# Changing a nanobody's loops against a Zymoseptoria CFEM protein

The starting design is a 120-residue nanobody set against an extracellular CFEM domain-containing membrane protein from the wheat pathogen Zymoseptoria tritici. All the structures and binding effects here come from computation, not experiment.

Target sequence: MKLAALFVLAAAGAALADKAGYYCAGLTGPQFDGICAQLKQQKSSRTSGVCCPYAGHLVELRKACENAKSDESTSLHPIPPTEDSGCD

Starting nanobody: QVQLQESGGGLVQPGGSLRLSCAASGSIRYILRDGWYRQAPGKQREQVATIDYSGTTNYADSVKGRFTISRDNAKNTVYLQMNSLKPEDTAVYYCNAVTITPSRTVEHSWGQGTQVTVSS

The predicted pose of the binder on its target:
């Protein structure tokens, strides 16, 4: 009679709202993963070179991407909504 | 590995037009962004035009209204239509692609370049 309570935990792990995922055009996957880690933001669980900023940290992430190379243009862009960003 | 092949460069008179093409081949999970860049002798490479997966474009101020970037997704080919060409457009033009590989890494690929010369 109390088996229904055990299945509530299984649903809690499904379909969590995604954070937006971002890549930095002009950086390799490992380069941007390094920046993501330095800023203590979440790296994508699926894709090297994708960063998942916590709420309120997008501007900081964008600035870090744009300042990553002094002699080359770099810019922050969202992962398409049709691609799994790996940002939970 | 993604391979990019540019074509369509050449010699043209001021006011003329050229259309550059860049065909992508190799192992691609997803194309995030395509771009055209140029480098004149003794100058840094500069961004000319970009187009992302959604069709959103961006242009350098020096080419707005004269150049148009477009993409044919069926052919994995990006184009740069260059109209009203000026001598200052003389450069080697490179295409660039930002992709996700099948092993799920963001990668950048460059073509070998195609020469555009605008002279009277």
């Amino acid at each position: 009679m109390k088996l229904a309570a055990l299945f509530v935990l299984a649903a809690a792990g499904a379909a969590l709202a995604d954070k937006a995922g971002y890549y930095c055009a002009g950086l390799t996957g490992p380069q941007f993963d390094g920046i993501c880690a330095q800023l203590k933001q979440q790296k994508s669980s699926r894709t090297s070179g994708v960063c998942c900023p916590y709420a309120g940290h997008l501007v900081e992430l964008r600035k870090a991407c744009e300042n990553a190379k002094s002699d080359e243009s770099t810019s922050l862009h969202p992962i398409p909504p049709t691609e799994d960003s790996g940002c939970d | 590995q993604v391979q990019l092949q540019e074509s369509g460069g050449g010699l043209v008179q001021p006011g003329g037009s050229l259309r550059l093409s860049c065909a992508a081949s190799g192992s691609i999970r997803y194309i995030l962004r395509d771009g055209w860049y140029r480098q004149a002798p003794g100058k840094q490479r500069e961004q000319v035009a970009t187009i992302d997966y959604s069709g959103t474009t961006n242009y350098a101020d020096s080419v707005k209204g004269r150049f148009t970037i477009s993409r044919d997704n069926a052919k994995n080919t990006v184009y740069l239509q260059m109209n009203s060409l000026k001598p200052e457009d003389t450069a080697v033009y490179y295409c660039n692609a930002v992709t996700i590989t099948p092993s799920r890494t963001v990668e950048h690929s460059w073509g070998q370049g195609t020469q555009v010369t605008v002279s009277s």

Residues are numbered sequentially along each chain, not by an antibody scheme.

All three binding loops reach the target. In the nanobody's CDR1, Arg29 forms a salt bridge with the target's Glu83, and Tyr30 touches its Pro80 and hydrogen-bonds to its Thr82. Leu32 rests against the target's Tyr23, Ile79 and Pro80, and Arg33 lies over its strand residues Ala25 and His77. From CDR2, Tyr53 covers the target's Pro80 and Pro81.

In CDR3, Val98 meets the target's Tyr23 and Ile100 its Glu83. Arg104, Thr105 and Val106 run alongside the target's loop from Arg46 to Gly49, held by backbone hydrogen bonds, while His108 reaches its Ala25, Gly26 and Leu27.

Each trial changes the nanobody and is compared with the incumbent, the best design so far.

## Trial 1: Phe32, Gly53, Leu100 and Leu105

With phenylalanine in place of Leu32, glycine in place of Tyr53, and leucines in place of Ile100 and Thr105, computed binding goes down sharply. No reliable pose emerges. Glycine removes the ring covering the target's Pro80 and Pro81, but with all three loops altered, the cause cannot be singled out. The starting design stays.

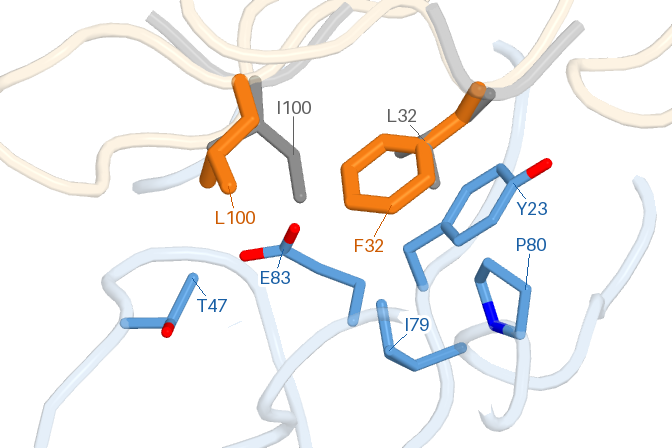
Phenylalanine in place of Leu32 and leucine in place of Ile100 near the target's Tyr23, Ile79, Pro80 and Glu83, with old side chains gray, new ones orange and target residues blue. Dashes in these pictures mark polar contacts in a single prediction; the text counts only contacts that most of the models share.

## Trial 2: Met32 and Leu53

Methionine in place of Leu32 and leucine in place of Tyr53 give a design predicted to bind more weakly. Met32 keeps the target's Tyr23 and Ile79 but misses Pro80, and Leu53 no longer reaches its Pro81. The nanobody's Arg29 also loses its salt bridge. Thinner cover over the prolines may contribute, and neither change is kept.

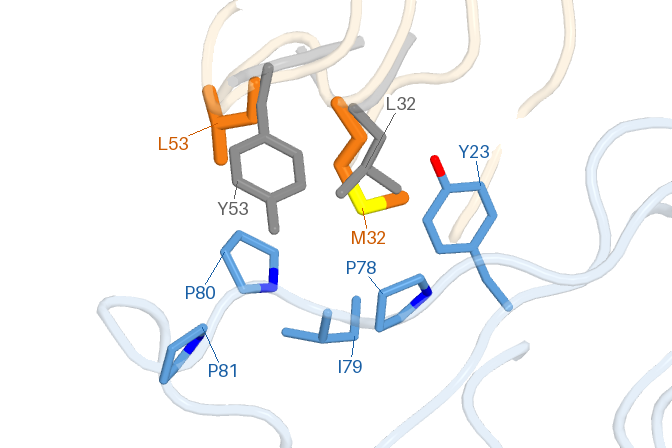
Methionine in place of Leu32 and leucine in place of Tyr53 beside the target's Tyr23, Ile79, Pro80 and Pro81.

## Trial 3: Trp32 and Ile98

Computed binding goes down with tryptophan in place of Leu32 and isoleucine in place of Val98. Both larger side chains reach further, Trp32 to the target's Val50 and Ile98 to its Ala25. Yet the nanobody's Arg33 leaves that same alanine, and its Val106 leaves the target's Tyr23. The added bulk may displace neighbours, and the pair is dropped.

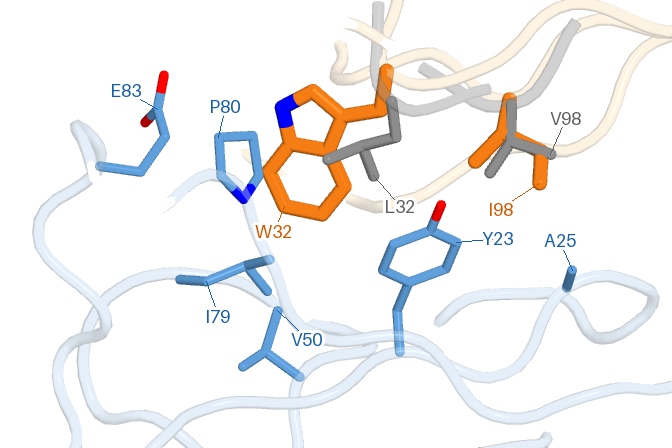
Tryptophan in place of Leu32 and isoleucine in place of Val98 near the target's Tyr23, Ala25, Val50 and Ile79.

## Trial 4: His100 and Asp104

With histidine in place of Ile100 and aspartate in place of Arg104, the nanobody is predicted to bind far more weakly. Its position on the target becomes uncertain. Arg104 sits near the target's positive Arg46, which might seem to invite an acid, but it also pairs with the target's Glu83. Aspartate could be repelled there. The incumbent stands.

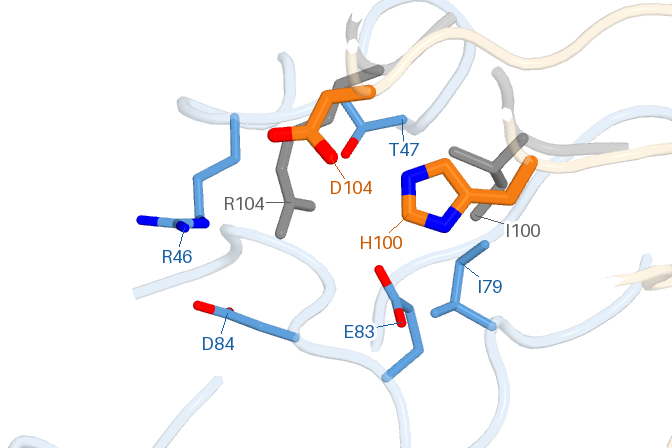
Histidine in place of Ile100 and aspartate in place of Arg104, laid onto the earlier pose near the target's Arg46, Glu83 and Asp84.

## Trial 5: Leu53 and Pro106

Leucine in place of Tyr53 and proline in place of Val106 send computed binding far down, leaving no dependable pose. Val106 makes backbone hydrogen bonds with the target's Gly29 and Ser48, and proline has no backbone NH to donate. Since Leu53 still allowed a pose in trial 2, proline is the likelier cause. Both are discarded.

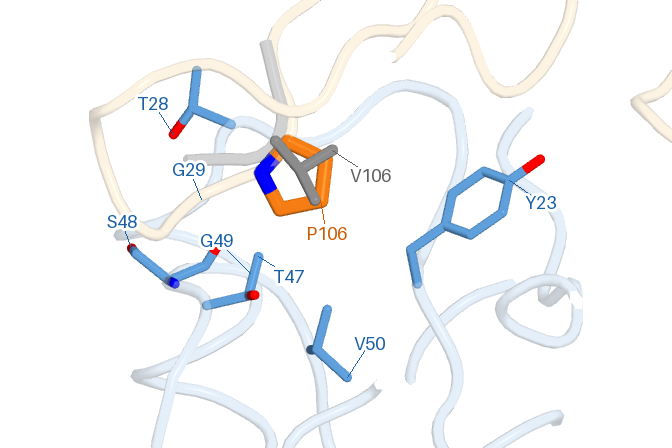
Proline in place of Val106, laid onto the earlier pose beside the target's Tyr23, Gly29, Ser48 and Gly49.

## Trial 6: Ile32 and Glu33

A design with isoleucine in place of Leu32 and glutamate in place of Arg33 is predicted to bind much more weakly. It cannot be placed with confidence. Isoleucine branches closer to the backbone than leucine, and glutamate puts a shorter, acidic chain where arginine lay over the target's Ala25 and His77. Either could spoil the fit, and neither stays.

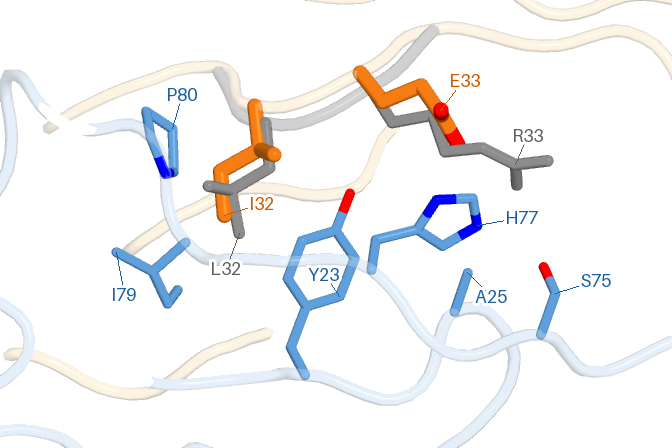
Isoleucine in place of Leu32 and glutamate in place of Arg33 near the target's Tyr23, Ala25, His77 and Ile79.

## Trial 7: Asn30 and Tyr104

Asparagine in place of Tyr30 and tyrosine in place of Arg104 leave computed binding about level. Asn30 gives up the target's Pro80 and Thr82 for a hydrogen bond to Glu83. Tyr104 keeps contact with the target's Arg46 and the backbone bond to Ser48, shedding both the like-charge pairing and the salt bridge. These trades may cancel, and the incumbent remains.

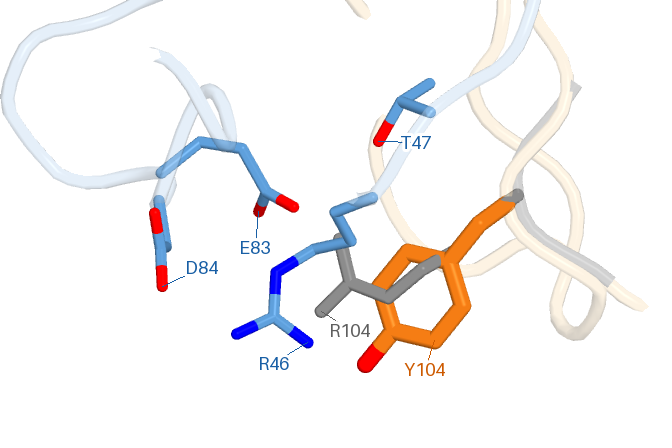
Tyrosine in place of Arg104 beside the target's Arg46, Thr47, Glu83 and Asp84.

## Trial 8: Trp29, Trp33, Ile53 and Asp105

With tryptophans in place of Arg29 and Arg33, isoleucine in place of Tyr53 and aspartate in place of Thr105, computed binding goes down steeply. No trustworthy pose is available to explain it. Losing two positive charges and adding a negative one plausibly suits the target's acidic Glu83 and Asp84 poorly. Nothing carries forward.

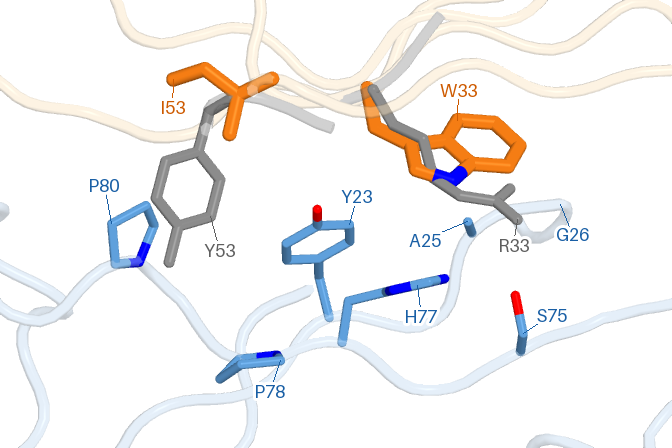
Tryptophan in place of Arg33 and isoleucine in place of Tyr53 near the target's Ala25, His77 and Pro80.

## Trial 9: Trp29 and Val32

Tryptophan in place of Arg29, together with valine in place of Leu32, is predicted to make binding far weaker. The modelled complex is unreliable. Tryptophan cannot form a salt bridge with the target's Glu83, and valine may be too short to span its Tyr23 and Ile79. The starting design holds.

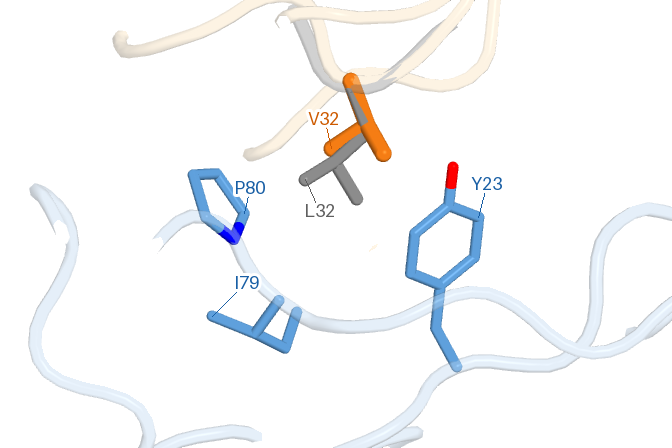
Valine in place of Leu32, laid onto the earlier pose by the target's Tyr23, Ile79 and Pro80.

## Trial 10: Pro29 and Leu106

Computed binding goes down a long way with proline in place of Arg29 and leucine in place of Val106. The pose is again uncertain. Proline removes a charge and constrains CDR1, while leucine may fit poorly where valine nestles against the target's Tyr23 and Gly49. Both changes are set aside.

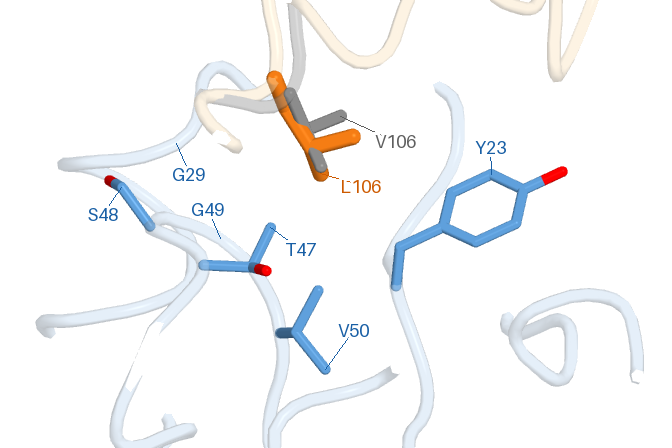
Leucine in place of Val106 near the target's Tyr23, Gly29, Ser48 and Gly49.

## Trial 11: Trp32 and Asp107

With tryptophan in place of Leu32 and aspartate in place of Glu107, the nanobody is predicted to bind more tightly. Trp32 keeps leucine's partners and adds the target's Val50 and Glu83. The nanobody's Arg33 gains a hydrogen bond to the target's His77, although its Arg29 loses the salt bridge and its Tyr30 slips off the target's Pro80.

Position 107, in CDR3, has no lasting target contact before or after. Tryptophan also appeared in trial 3, so the accompanying change evidently matters: Ile98 may have hurt there, or Asp107 may help indirectly here. This design becomes the incumbent.

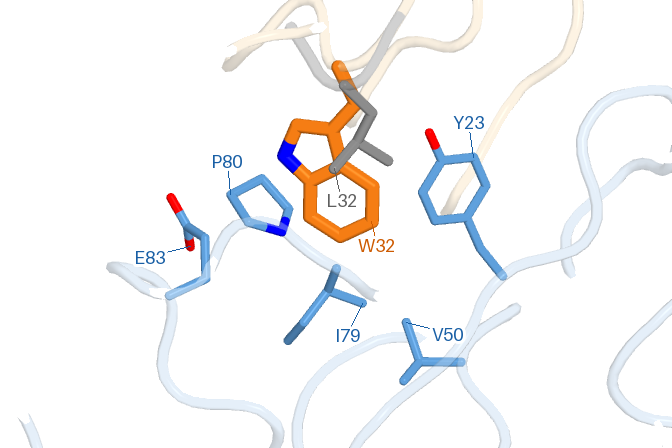
Tryptophan in place of Leu32 among the target's Tyr23, Val50, Ile79, Pro80 and Glu83.

## Trial 12: Glu33 and Thr104

Glutamate in place of Arg33 and threonine in place of Arg104 bring computed binding down heavily, with no credible pose. In the incumbent, Arg33 hydrogen-bonds to the target's His77, and Arg104 engages its Thr47 and Glu83. The shorter replacements probably cannot maintain those links, so both arginines stay.

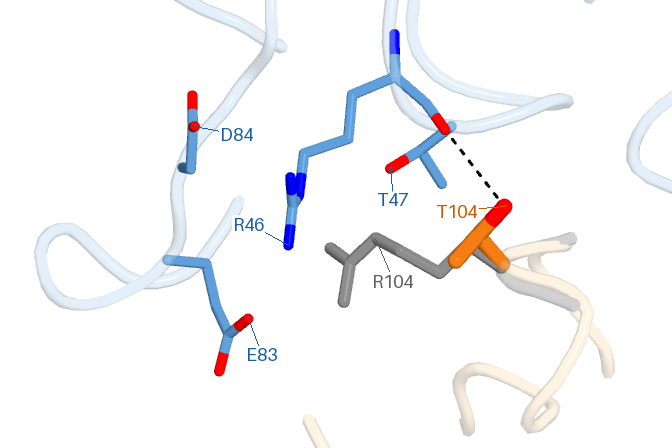
Threonine in place of Arg104 near the target's Arg46, Thr47, Glu83 and Asp84.

## Trial 13: Arg30, Leu32, Ile33 and Phe108

Arginine in place of Tyr30, leucine in place of Trp32, isoleucine in place of Arg33 and phenylalanine in place of His108 yield a design predicted to bind more weakly. The nanobody's Arg30 and Arg29 both form salt bridges with the target's Asp84. However, Leu32 only grazes the target's Tyr23, Ile33 loses its His77, and Phe108 trades a hydrogen bond to its Gly26 for contact with Tyr23 and Ala25.

The nanobody's Val106 also loses its backbone bond to the target's Gly29. These losses seem to outweigh the new charge pairs, and the incumbent stays.

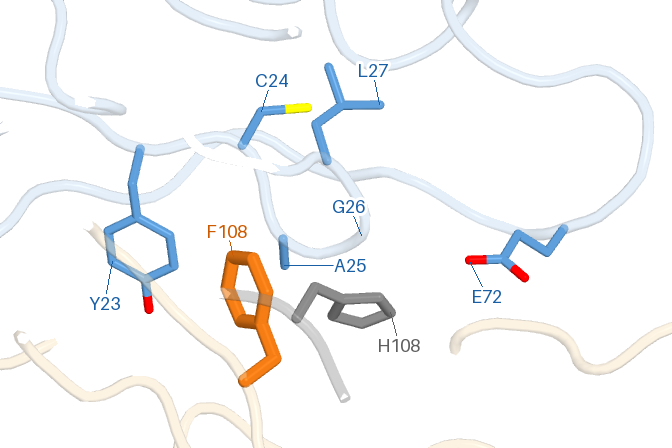
Phenylalanine in place of His108 by the target's Tyr23, Ala25, Gly26 and Leu27.

## Trial 14: Asn30, Met32, Leu98 and Leu108

With asparagine in place of Tyr30, methionine in place of Trp32, and leucines in place of Val98 and His108, computed binding goes down drastically. Met32 keeps only Tyr23 and Pro80 on the target, Leu108 cannot make histidine's hydrogen bond to its Gly26, and Arg33 loses contact with its His77. Leu98 keeps valine's partners, while Asn30 and Arg29 pick up the target's Glu83. The contacts only partly explain so large a fall, and the set is dropped.

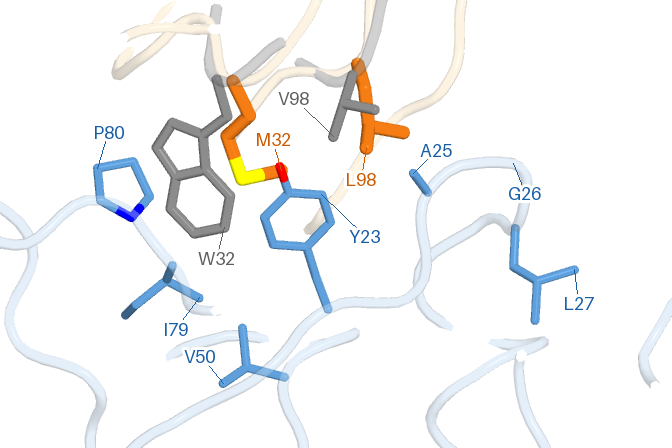
Methionine in place of Trp32 and leucine in place of Val98 near the target's Tyr23, Ala25, Val50 and Pro80.

## Trial 15: Met30, Gly33, Arg53 and Gly104

The nanobody is predicted to bind far more weakly with methionine in place of Tyr30, arginine in place of Tyr53, and glycines in place of Arg33 and Arg104. Met30 and Arg53 touch the target's Pro80, but the glycines hardly meet the target at all. The pose shifts, and the nanobody's Val106 loses its backbone bonds to the target's Gly29 and Ser48. The long arginine side chains may help hold the loops in register. The incumbent is unchanged.

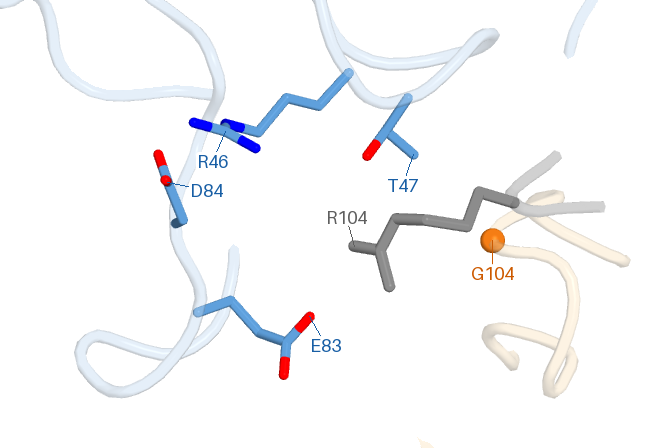
Glycine in place of Arg104 near the target's Arg46, Thr47, Glu83 and Asp84.

## Trial 16: Phe53 and Ala106

With phenylalanine in place of Tyr53 and alanine in place of Val106, computed binding goes down sharply and no convincing pose remains. Phenylalanine retains a ring to offer the target's Pro80, so suspicion falls more on alanine. Valine's branched shape may both fit against the target's Gly49 and favor an extended backbone. Neither change is adopted.

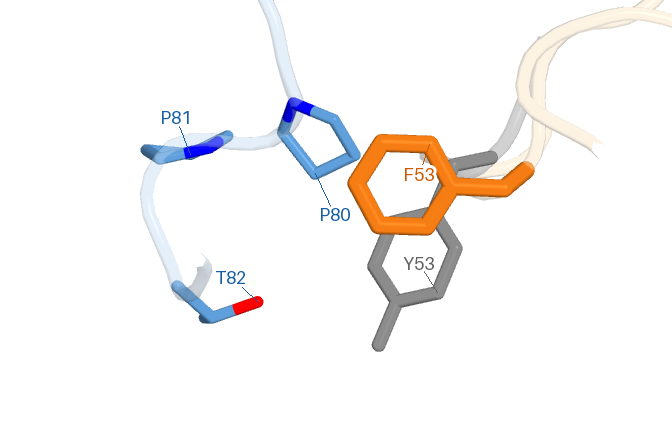
Phenylalanine in place of Tyr53, laid onto the earlier pose beside the target's Pro80, Pro81 and Thr82.

## Trial 17: Leu30, Val53, Thr104 and Gly106

Leucine in place of Tyr30, valine in place of Tyr53, threonine in place of Arg104 and glycine in place of Val106 are together predicted to weaken binding greatly. The nanobody has no well-defined placement. Both CDR3 residues that pair with the backbone of the target's Ser48 are altered, and flexible glycine could loosen that stretch. The incumbent holds.

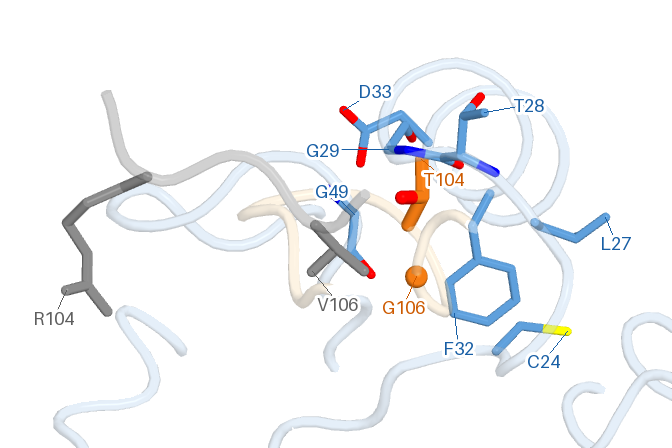
Threonine in place of Arg104 and glycine in place of Val106, laid onto the earlier pose and drawn with the target's Leu27, Thr28, Gly29 and Gly49.

## Trial 18: Val30 and Ser105

Computed binding goes up with valine in place of Tyr30 and serine in place of Thr105. Tyr30 was only brushing the target's Glu83, and Val30 makes no persistent contact. Ser105 turns a simple touch on the target's Ser48 into a hydrogen bond. That is the visible gain, though the two changes are not tested apart. Both enter the incumbent.

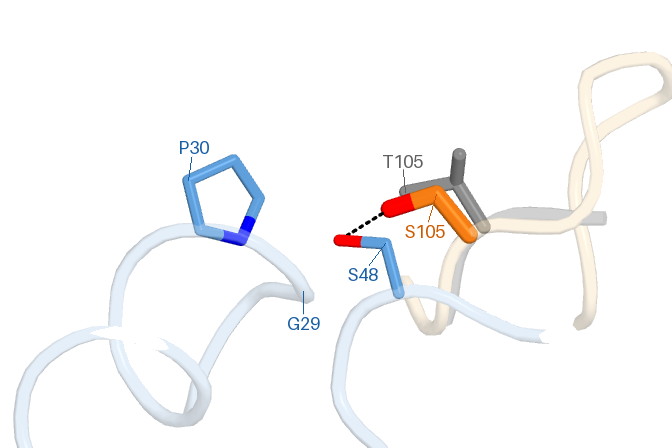
Serine in place of Thr105 near the target's Gly29, Pro30 and Ser48.

## Trial 19: Arg30, Leu32, Ile53 and Ile56

With arginine in place of Val30, leucine in place of Trp32, and isoleucines in place of Tyr53 and Thr56, the design is predicted to bind more tightly. Arg30 forms salt bridges with the target's Glu83 and Asp84, and the nanobody's Arg29 and Ile100 also reach that aspartate. Leu32 holds the target's Tyr23 and Ile79, Ile53 keeps its Pro80, and Ile56, in CDR2, stays clear of the interface. The nanobody's His108 loses its hydrogen bond to the target's Gly26.

Charge pairing plausibly makes up for the smaller hydrophobic side chains. Arg30 and Leu32 also appeared in trial 13, but this time the nanobody retains Arg33 and His108. All four changes are kept.

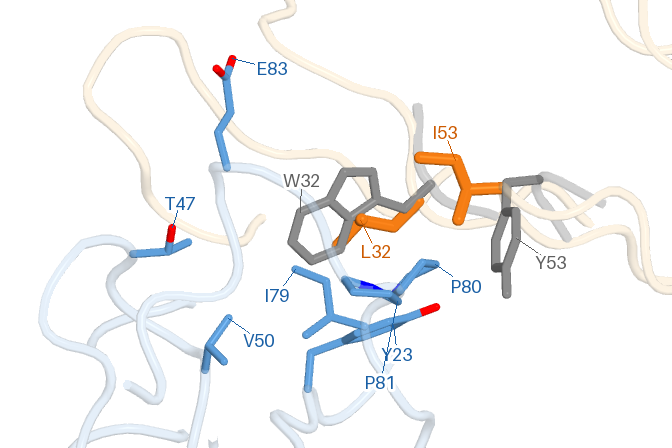
Leucine in place of Trp32 and isoleucine in place of Tyr53 near the target's Tyr23, Ile79, Pro80 and Pro81.

## The resulting design

The trial 19 design is the overall best, predicted to bind far more tightly than the start, with a confidently modelled interface. It differs from the starting nanobody by Arg30, Ile53, Ile56, Ser105 and Asp107.

Final nanobody: QVQLQESGGGLVQPGGSLRLSCAASGSIRRILRDGWYRQAPGKQREQVATIDISGITNYADSVKGRFTISRDNAKNTVYLQMNSLKPEDTAVYYCNAVTITPSRSVDHSWGQGTQVTVSS

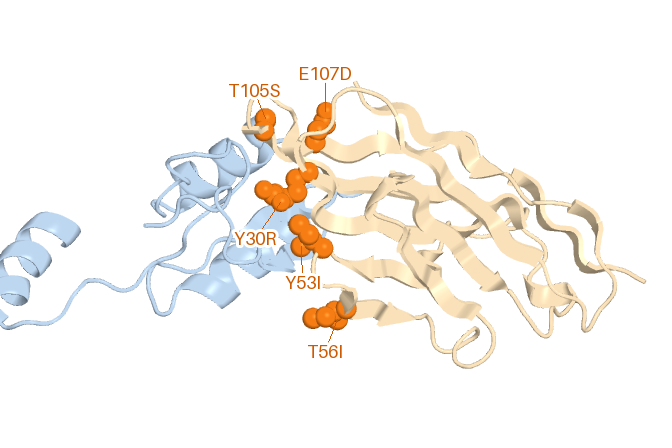
The whole final complex, with the target pale blue, the nanobody pale orange and side chains that differ from the start as orange spheres.

## What this target wants

Every trial combines changes, so preferences at single positions are inferences. The predictions favor positive charge facing the target's Glu83 and Asp84, supplied by the nanobody's Arg29, Arg30 and Arg104. At position 104, tyrosine appears tolerable, whereas aspartate, threonine and glycine occur only in designs predicted to bind far more weakly.

They also favor hydrophobic cover for the target's Tyr23, Ala25, Ile79 and Pro80. On the nanobody, that means leucine or tryptophan at 32, depending on its neighbours, valine at 98, and tyrosine or isoleucine at 53. Extra bulk alone is no guarantee.

Finally, the predictions favor preserving CDR3's backbone pairing with the target's Gly29 and Ser48, with valine at the nanobody's position 106 and serine or threonine at 105. Avoid proline, glycine, alanine or leucine at 106, and be wary of replacing the nanobody's Arg29, Arg33, Ile100 or His108: computed binding goes down in every trial that changes any of them.